Target, an EthD domain-containing protein from Hypoxylaceae: MTIRVLMLVSRKPDLTPEQFRKHYEEIHMPLTREVAGVTFPLSHTRRYIPRSATPQDSADGKEKYPAIVAGGNPADVQVDCVTELIFRDKKHLQSYFEMPHAPGAAAKLEAEAENFAAKYPTMIVEDCVETTAASTS

Starting minibinder: MTILERLQEVAKDDMAAGDMFALQRLFILLYVHSKDGGEYEEYVKELEKRAEKFIKEYKEKKKQ

All structures and binding effects described here are model predictions, and experiments might show something different.

## Variant 1: R25G/Y43M

Binder R25, in helix 2, lies against target F97 and A106 and forms a salt bridge with E110. Binder Y43, in helix 3, touches target Q94 and hydrogen-bonds to E98.

The double mutation is computed to be strongly unfavorable, and the binder can no longer be placed reliably. Glycine removes the charged side chain and tends to loosen helices, while methionine lacks the tyrosine hydroxyl. Either change could be responsible, and the starting design remains the parent sequence.

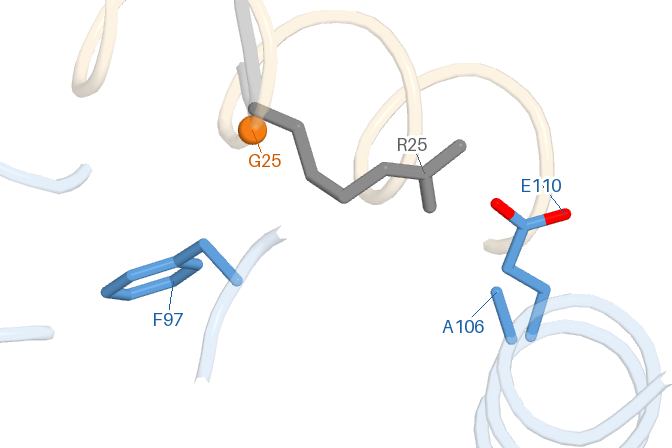
R25G beside target F97, A106 and E110, with the old side chain in gray, the new residue in orange and target residues in blue. Each close-up shows one of several predicted models, with close polar atoms joined by dashes; the discussion ignores those that don't recur across predictions.

## Variant 2: L29V/V32L

Further along binder helix 2, L29 rests against target Q94, F97 and E98. Binder V32 meets target I3, K90 and I124, with a backbone hydrogen bond to K90.

This variant ranks far lower than the parent sequence, and its binding geometry is uncertain. Both positions stay hydrophobic, which points to shape: valine may fall short at 29, leucine may crowd 32, or both.

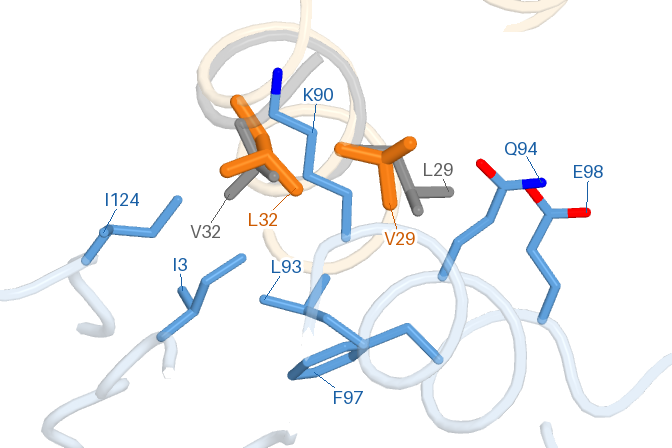
L29V and V32L among target I3, K90, Q94, F97, E98 and I124.

## Variant 3: Y43I

Isoleucine replaces the binder tyrosine that contacts target Q94 and hydrogen-bonds to E98. The predicted effect is strongly negative, with no dependable arrangement of the complex. A short, branched hydrocarbon probably cannot reach these polar residues as the ring does, and it offers them no hydrogen bond.

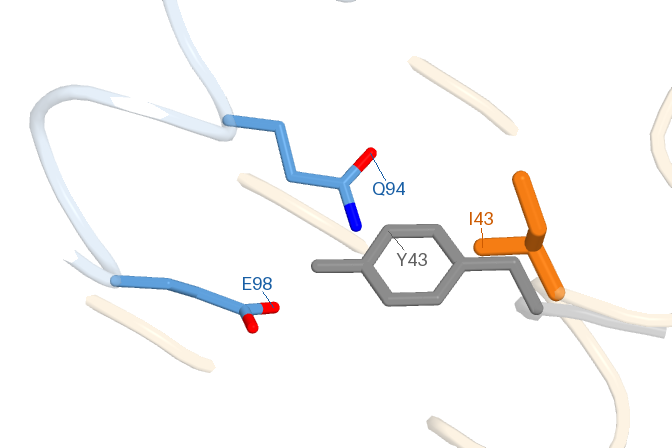
Y43I beside target Q94 and E98.

## Variant 4: Y43Q

The same binder tyrosine, facing target Q94 and E98, becomes glutamine. The variant ranks much lower, and its contacts cannot be assigned. Since glutamine can form hydrogen bonds, polarity alone seems insufficient here; the reach and rigidity of the ring may also matter.

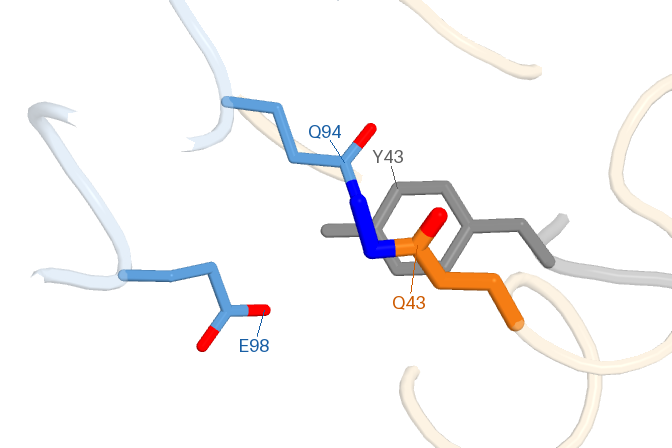
Y43Q with target Q94 and E98.

## Variant 5: Y31H/Y40I

Binder Y31, in helix 2, leans on target I124 and E126. Binder Y40, in helix 3, only grazes target K90, K91 and Q94.

Together the mutations are computed to be unfavorable, and the binder's placement is unresolved. Histidine may cover the hydrophobic target I124 less well than tyrosine, but its effect cannot be separated from that of Y40I.

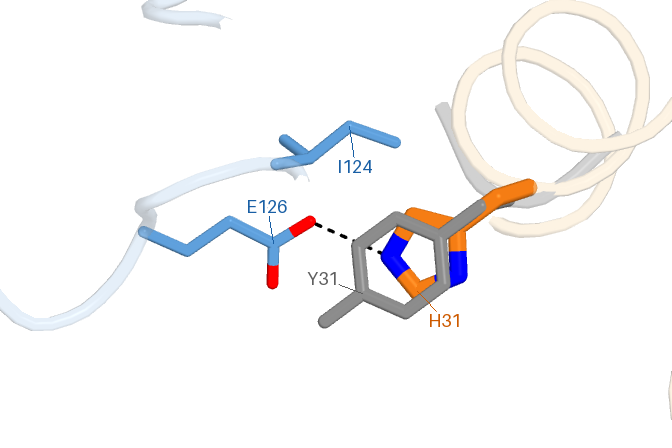
Y31H next to target I124 and E126.

## Variant 6: R25Y

Tyrosine takes the place of the binder arginine that spans target F97 and A106 and pairs with E110. The predicted effect is negative, and no trustworthy bound structure emerges. An aromatic ring supplies bulk but no positive charge, so losing the salt bridge is a plausible cause.

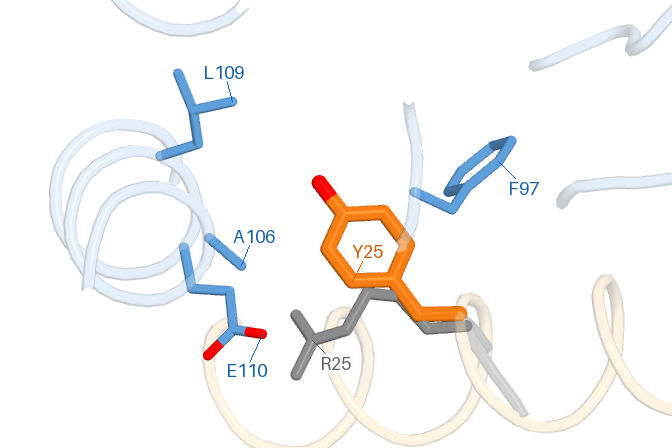
R25Y among target F97, A106, L109 and E110.

## Variant 7: Y40R

Binder Y40, at the fringe of target K90, K91 and Q94, becomes arginine. The ranking is essentially unchanged, and the parent sequence is kept. The arginine hydrogen-bonds to target Q94 but also brings its positive charge close to K91, so the gain and the repulsion may cancel.

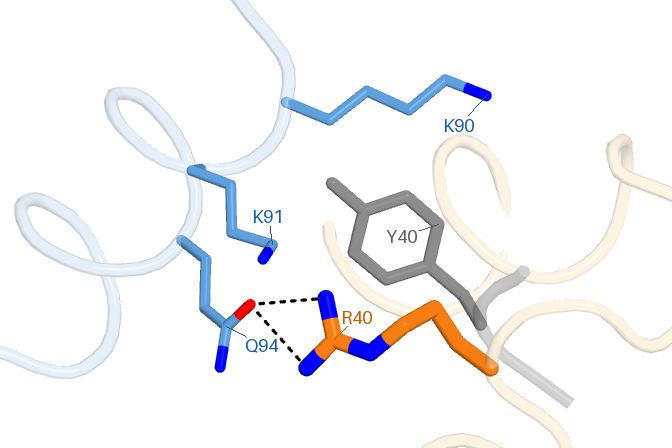
Y40R near target K90, K91 and Q94.

## Variant 8: Y43F

This mutation keeps the binder ring that touches target Q94 and removes the hydroxyl that bonds to E98. It is computed to be unfavorable, leaving the binding mode in doubt. The hydroxyl therefore appears useful, while the milder penalty than with isoleucine or glutamine suggests that the ring contributes too.

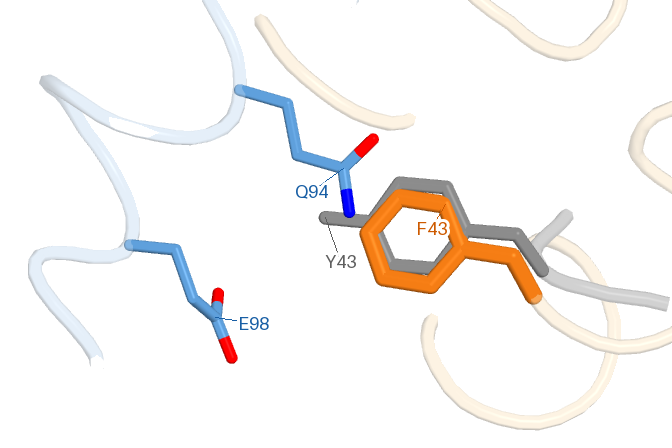
Y43F beside target Q94 and E98.

## Variant 9: Y43H/L47V

Both mutations lie in binder helix 3, where Y43 engages target Q94 and E98, and L47 just brushes that glutamate. The pair ranks lower, without a reliable picture of the interface. Histidine is aromatic and polar but may be too short to reproduce the tyrosine's hydrogen bond. L47V could carry a cost of its own.

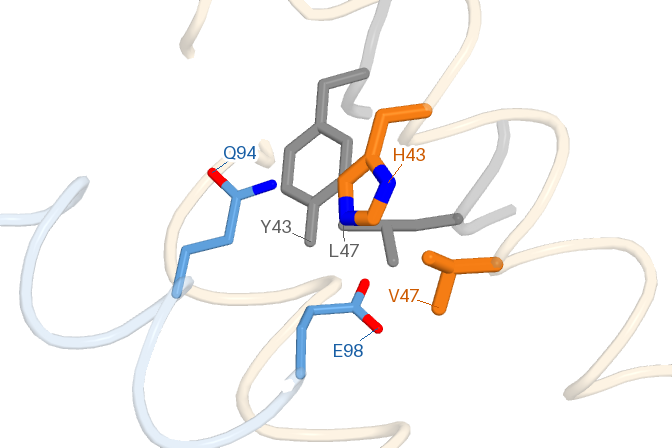
Y43H and L47V with target Q94 and E98.

## Variant 10: A22R/Q24I

In binder helix 2, A22 hardly reaches target E110. Binder Q24 lies against target Y120 and hydrogen-bonds to its backbone.

The predicted effect is positive, and this variant becomes the parent sequence. Binder R22 now rests against target E110, while I24 contacts target Y120 and T122. Elsewhere, binder A17 gains contact with target A113 and a backbone hydrogen bond to E114, and binder H33 bonds to target Q94.

Added nonpolar contact at 24 may outweigh the lost hydrogen bond, and arginine suits an acidic neighbor, although no salt bridge is modelled for it. Neither mutation is tested alone.

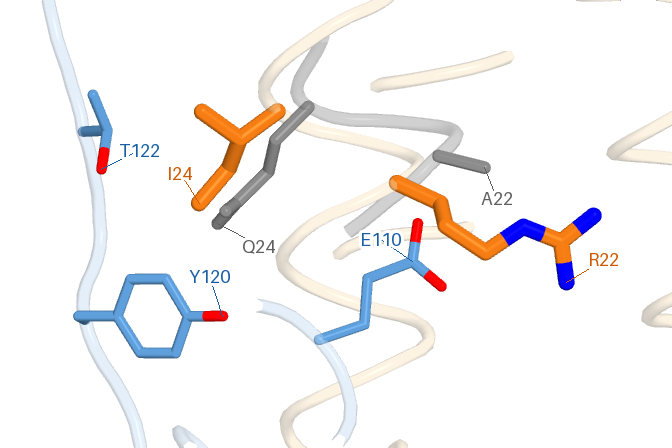
A22R and Q24I beside target E110, Y120 and T122.

## Variant 11: A17P/F21M

Binder A17, early in helix 2, touches target A113 and E114, with backbone hydrogen bonds to E114 and Y120. Binder F21 meets target L109 and E110 and also makes a backbone bond to Y120.

This variant ranks higher, and both mutations are carried forward. P17 adds contact with target A118 and keeps the bond to Y120, though not the one to E114. M21 retains the partners of phenylalanine, while binder R25 loses a hydrogen bond to the backbone of target F97. Proline may steady the beginning of the helix, and flexible methionine may fit more easily than a rigid ring.

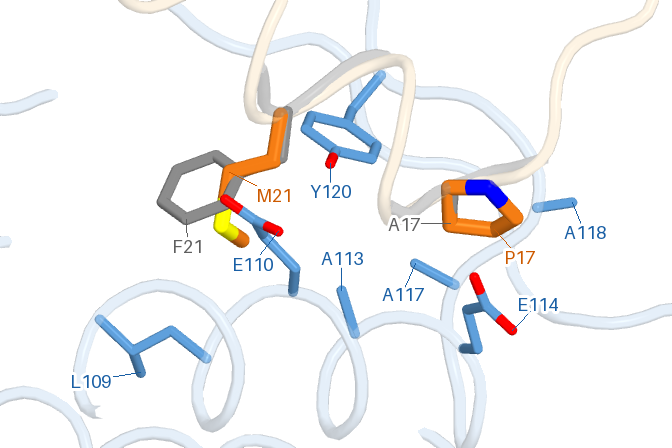
A17P and F21M among target L109, E110, A113, E114, A118 and Y120.

## Variant 12: M21F/K59E

Binder M21, against target L109 and E110, returns to phenylalanine. Binder K59, in helix 3 with no lasting target contact, reverses its charge.

The combination is computed to be unfavorable, so the parent sequence stands. F21 adds contact with target A106, and binder R25 regains its bond to the target F97 backbone, so the contacts do not explain the drop. The result fits a preference for methionine, but K59E could also act through overall charge or helix stability.

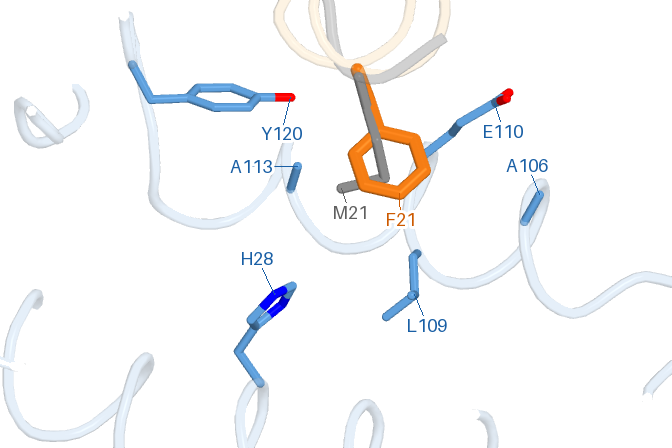
M21F with target H28, A106, L109, E110, A113 and Y120.

## Variant 13: M21Q

Glutamine, similar in length but polar, replaces the binder methionine that contacts target L109 and E110. The predicted effect is large and negative.

Q21 touches target E110 and Y120 and hydrogen-bonds to the latter, but it leaves L109. Binder P17 also loses target A113 and A118, and binder M20 loses target K119. A hydrophobic side chain at 21 probably helps seat this whole end of the helix.

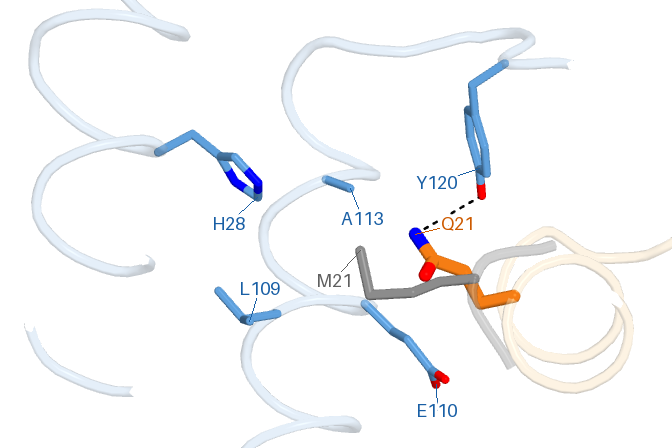
M21Q with target H28, L109, E110, A113 and Y120.

## Variant 14: H33F

Binder H33, late in helix 2, hydrogen-bonds to target Q94 in the parent sequence. Replacing it with phenylalanine is computed to be favorable, and the mutation is retained.

The new ring lies against target K90 and Q94. Binder I28 gains target T122 and binder Y40 gains target K90, while binder M20 and V32 lose target K119 and L93, respectively. Lysine and glutamine have nonpolar stems, and covering these may be worth more than an exposed hydrogen bond.

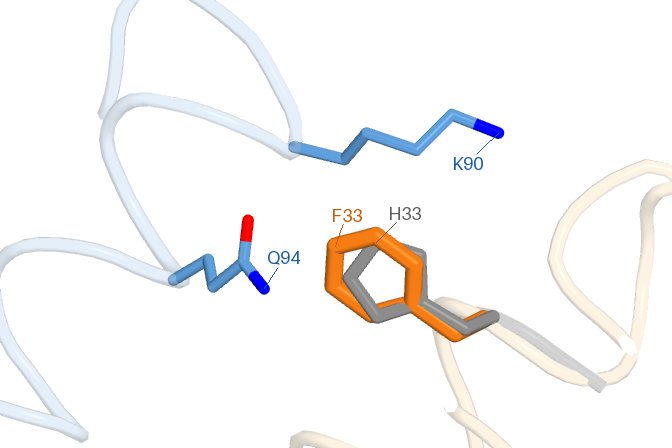
H33F beside target K90 and Q94.

## Variant 15: P17Y/R50W

Binder P17 nestles against target A113, E114 and A118, with a backbone bond to Y120. Binder R50, in helix 3, forms a salt bridge with target E98.

With both mutations, the design ranks far lower. Y17 contacts target E110, A113 and Y120 instead, and W50 scarcely meets target E98. Binder G18 loses its backbone bond to target E114, and binder M21 loses both target L109 and its bond to Y120. A bulky ring at 17 may displace the helix end, though the missing salt bridge could matter as much.

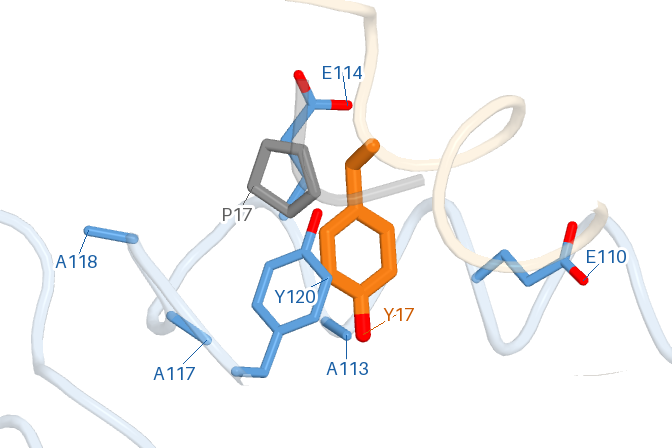
P17Y among target E110, A113, E114, A117, A118 and Y120.

## Variant 16: G18K/D36F

Binder G18 makes a backbone hydrogen bond to target E114. Binder D36, in the loop after helix 2, forms a salt bridge with target K90.

The pair is computed to be highly unfavorable. K18 keeps the backbone bond and reaches target E110, while F36 touches target K90 without pairing with its charge. Binder P17 loses target A113. The cost may come from the lost salt bridge, from crowding where glycine left room, or from both.

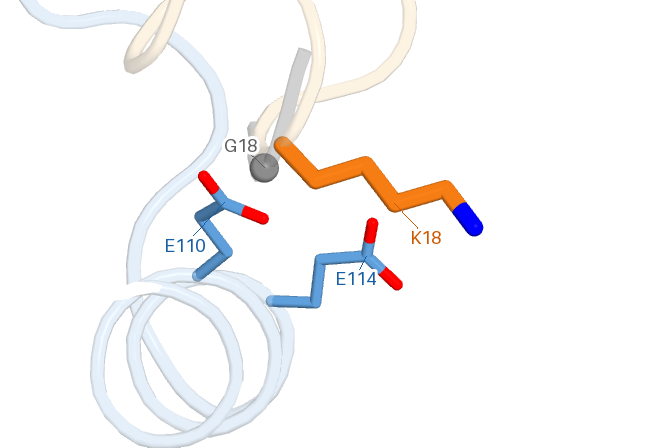
G18K next to target E110 and E114.

## Variant 17: M21R

Arginine replaces binder M21, which sits against target L109 and E110 and has a backbone bond to Y120. The predicted effect is strongly negative, and the model settles on no convincing placement. Despite the nearby glutamate, a long charged side chain seems poorly suited to the space beside target L109, in line with the glutamine result.

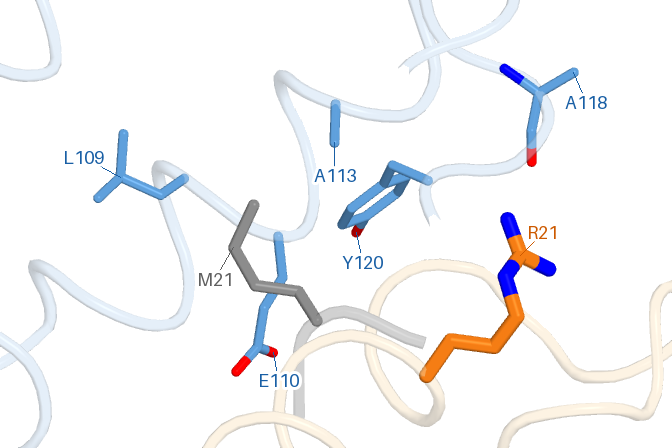
M21R laid onto the earlier design's pose, with target L109, E110, A113, A118 and Y120.

## Final design

Variant 14 is the best overall. It carries A17P/F21M/A22R/Q24I/H33F and ranks far higher than the starting design, with a confidently predicted interface.

Final sequence: MTILERLQEVAKDDMAPGDMMRLIRLFILLYVFSKDGGEYEEYVKELEKRAEKFIKEYKEKKKQ

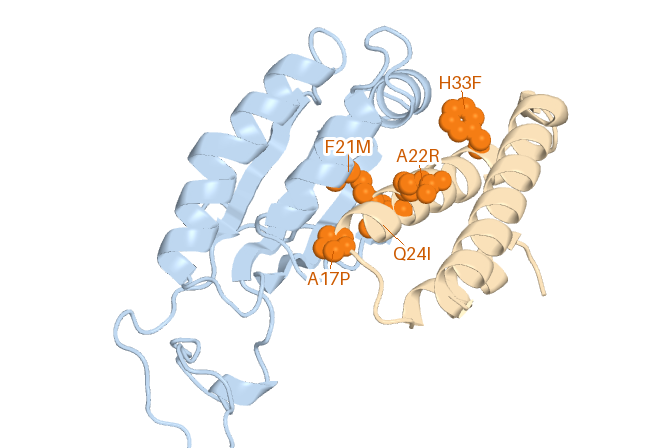
The final complex, with the target in pale blue, the binder in pale orange and side chains that differ from the start as orange spheres.

## What the target wants from a binder

The predictions favor a hydrophobic face on binder helix 2, laid across the target's helices and strand. Binder I28 sits centrally against target L93, F97, T122 and I124, flanked by binder L29, Y31 and V32. Methionine is favored at 21, beside target L109, and phenylalanine at 33, over target K90 and Q94. Compact P17 and G18, along with R22 and I24, belong to the preferred arrangement, though their support comes only from paired mutations.

Around this face, the favored design matches the target's charges: binder R25 with target E110, K35 with target E126, D36 with target K90, and R50 with target E98. Binder position 43 does best with tyrosine, apparently using both ring and hydroxyl against target Q94 and E98.

The predictions argue against polar or charged residues at 21 and against replacing Y43 or R25. With less certainty about the individual causes, they also disfavor bulk at 17 or 18, exchanging the side chains at 29 and 32, and trading salt bridges for aromatic rings.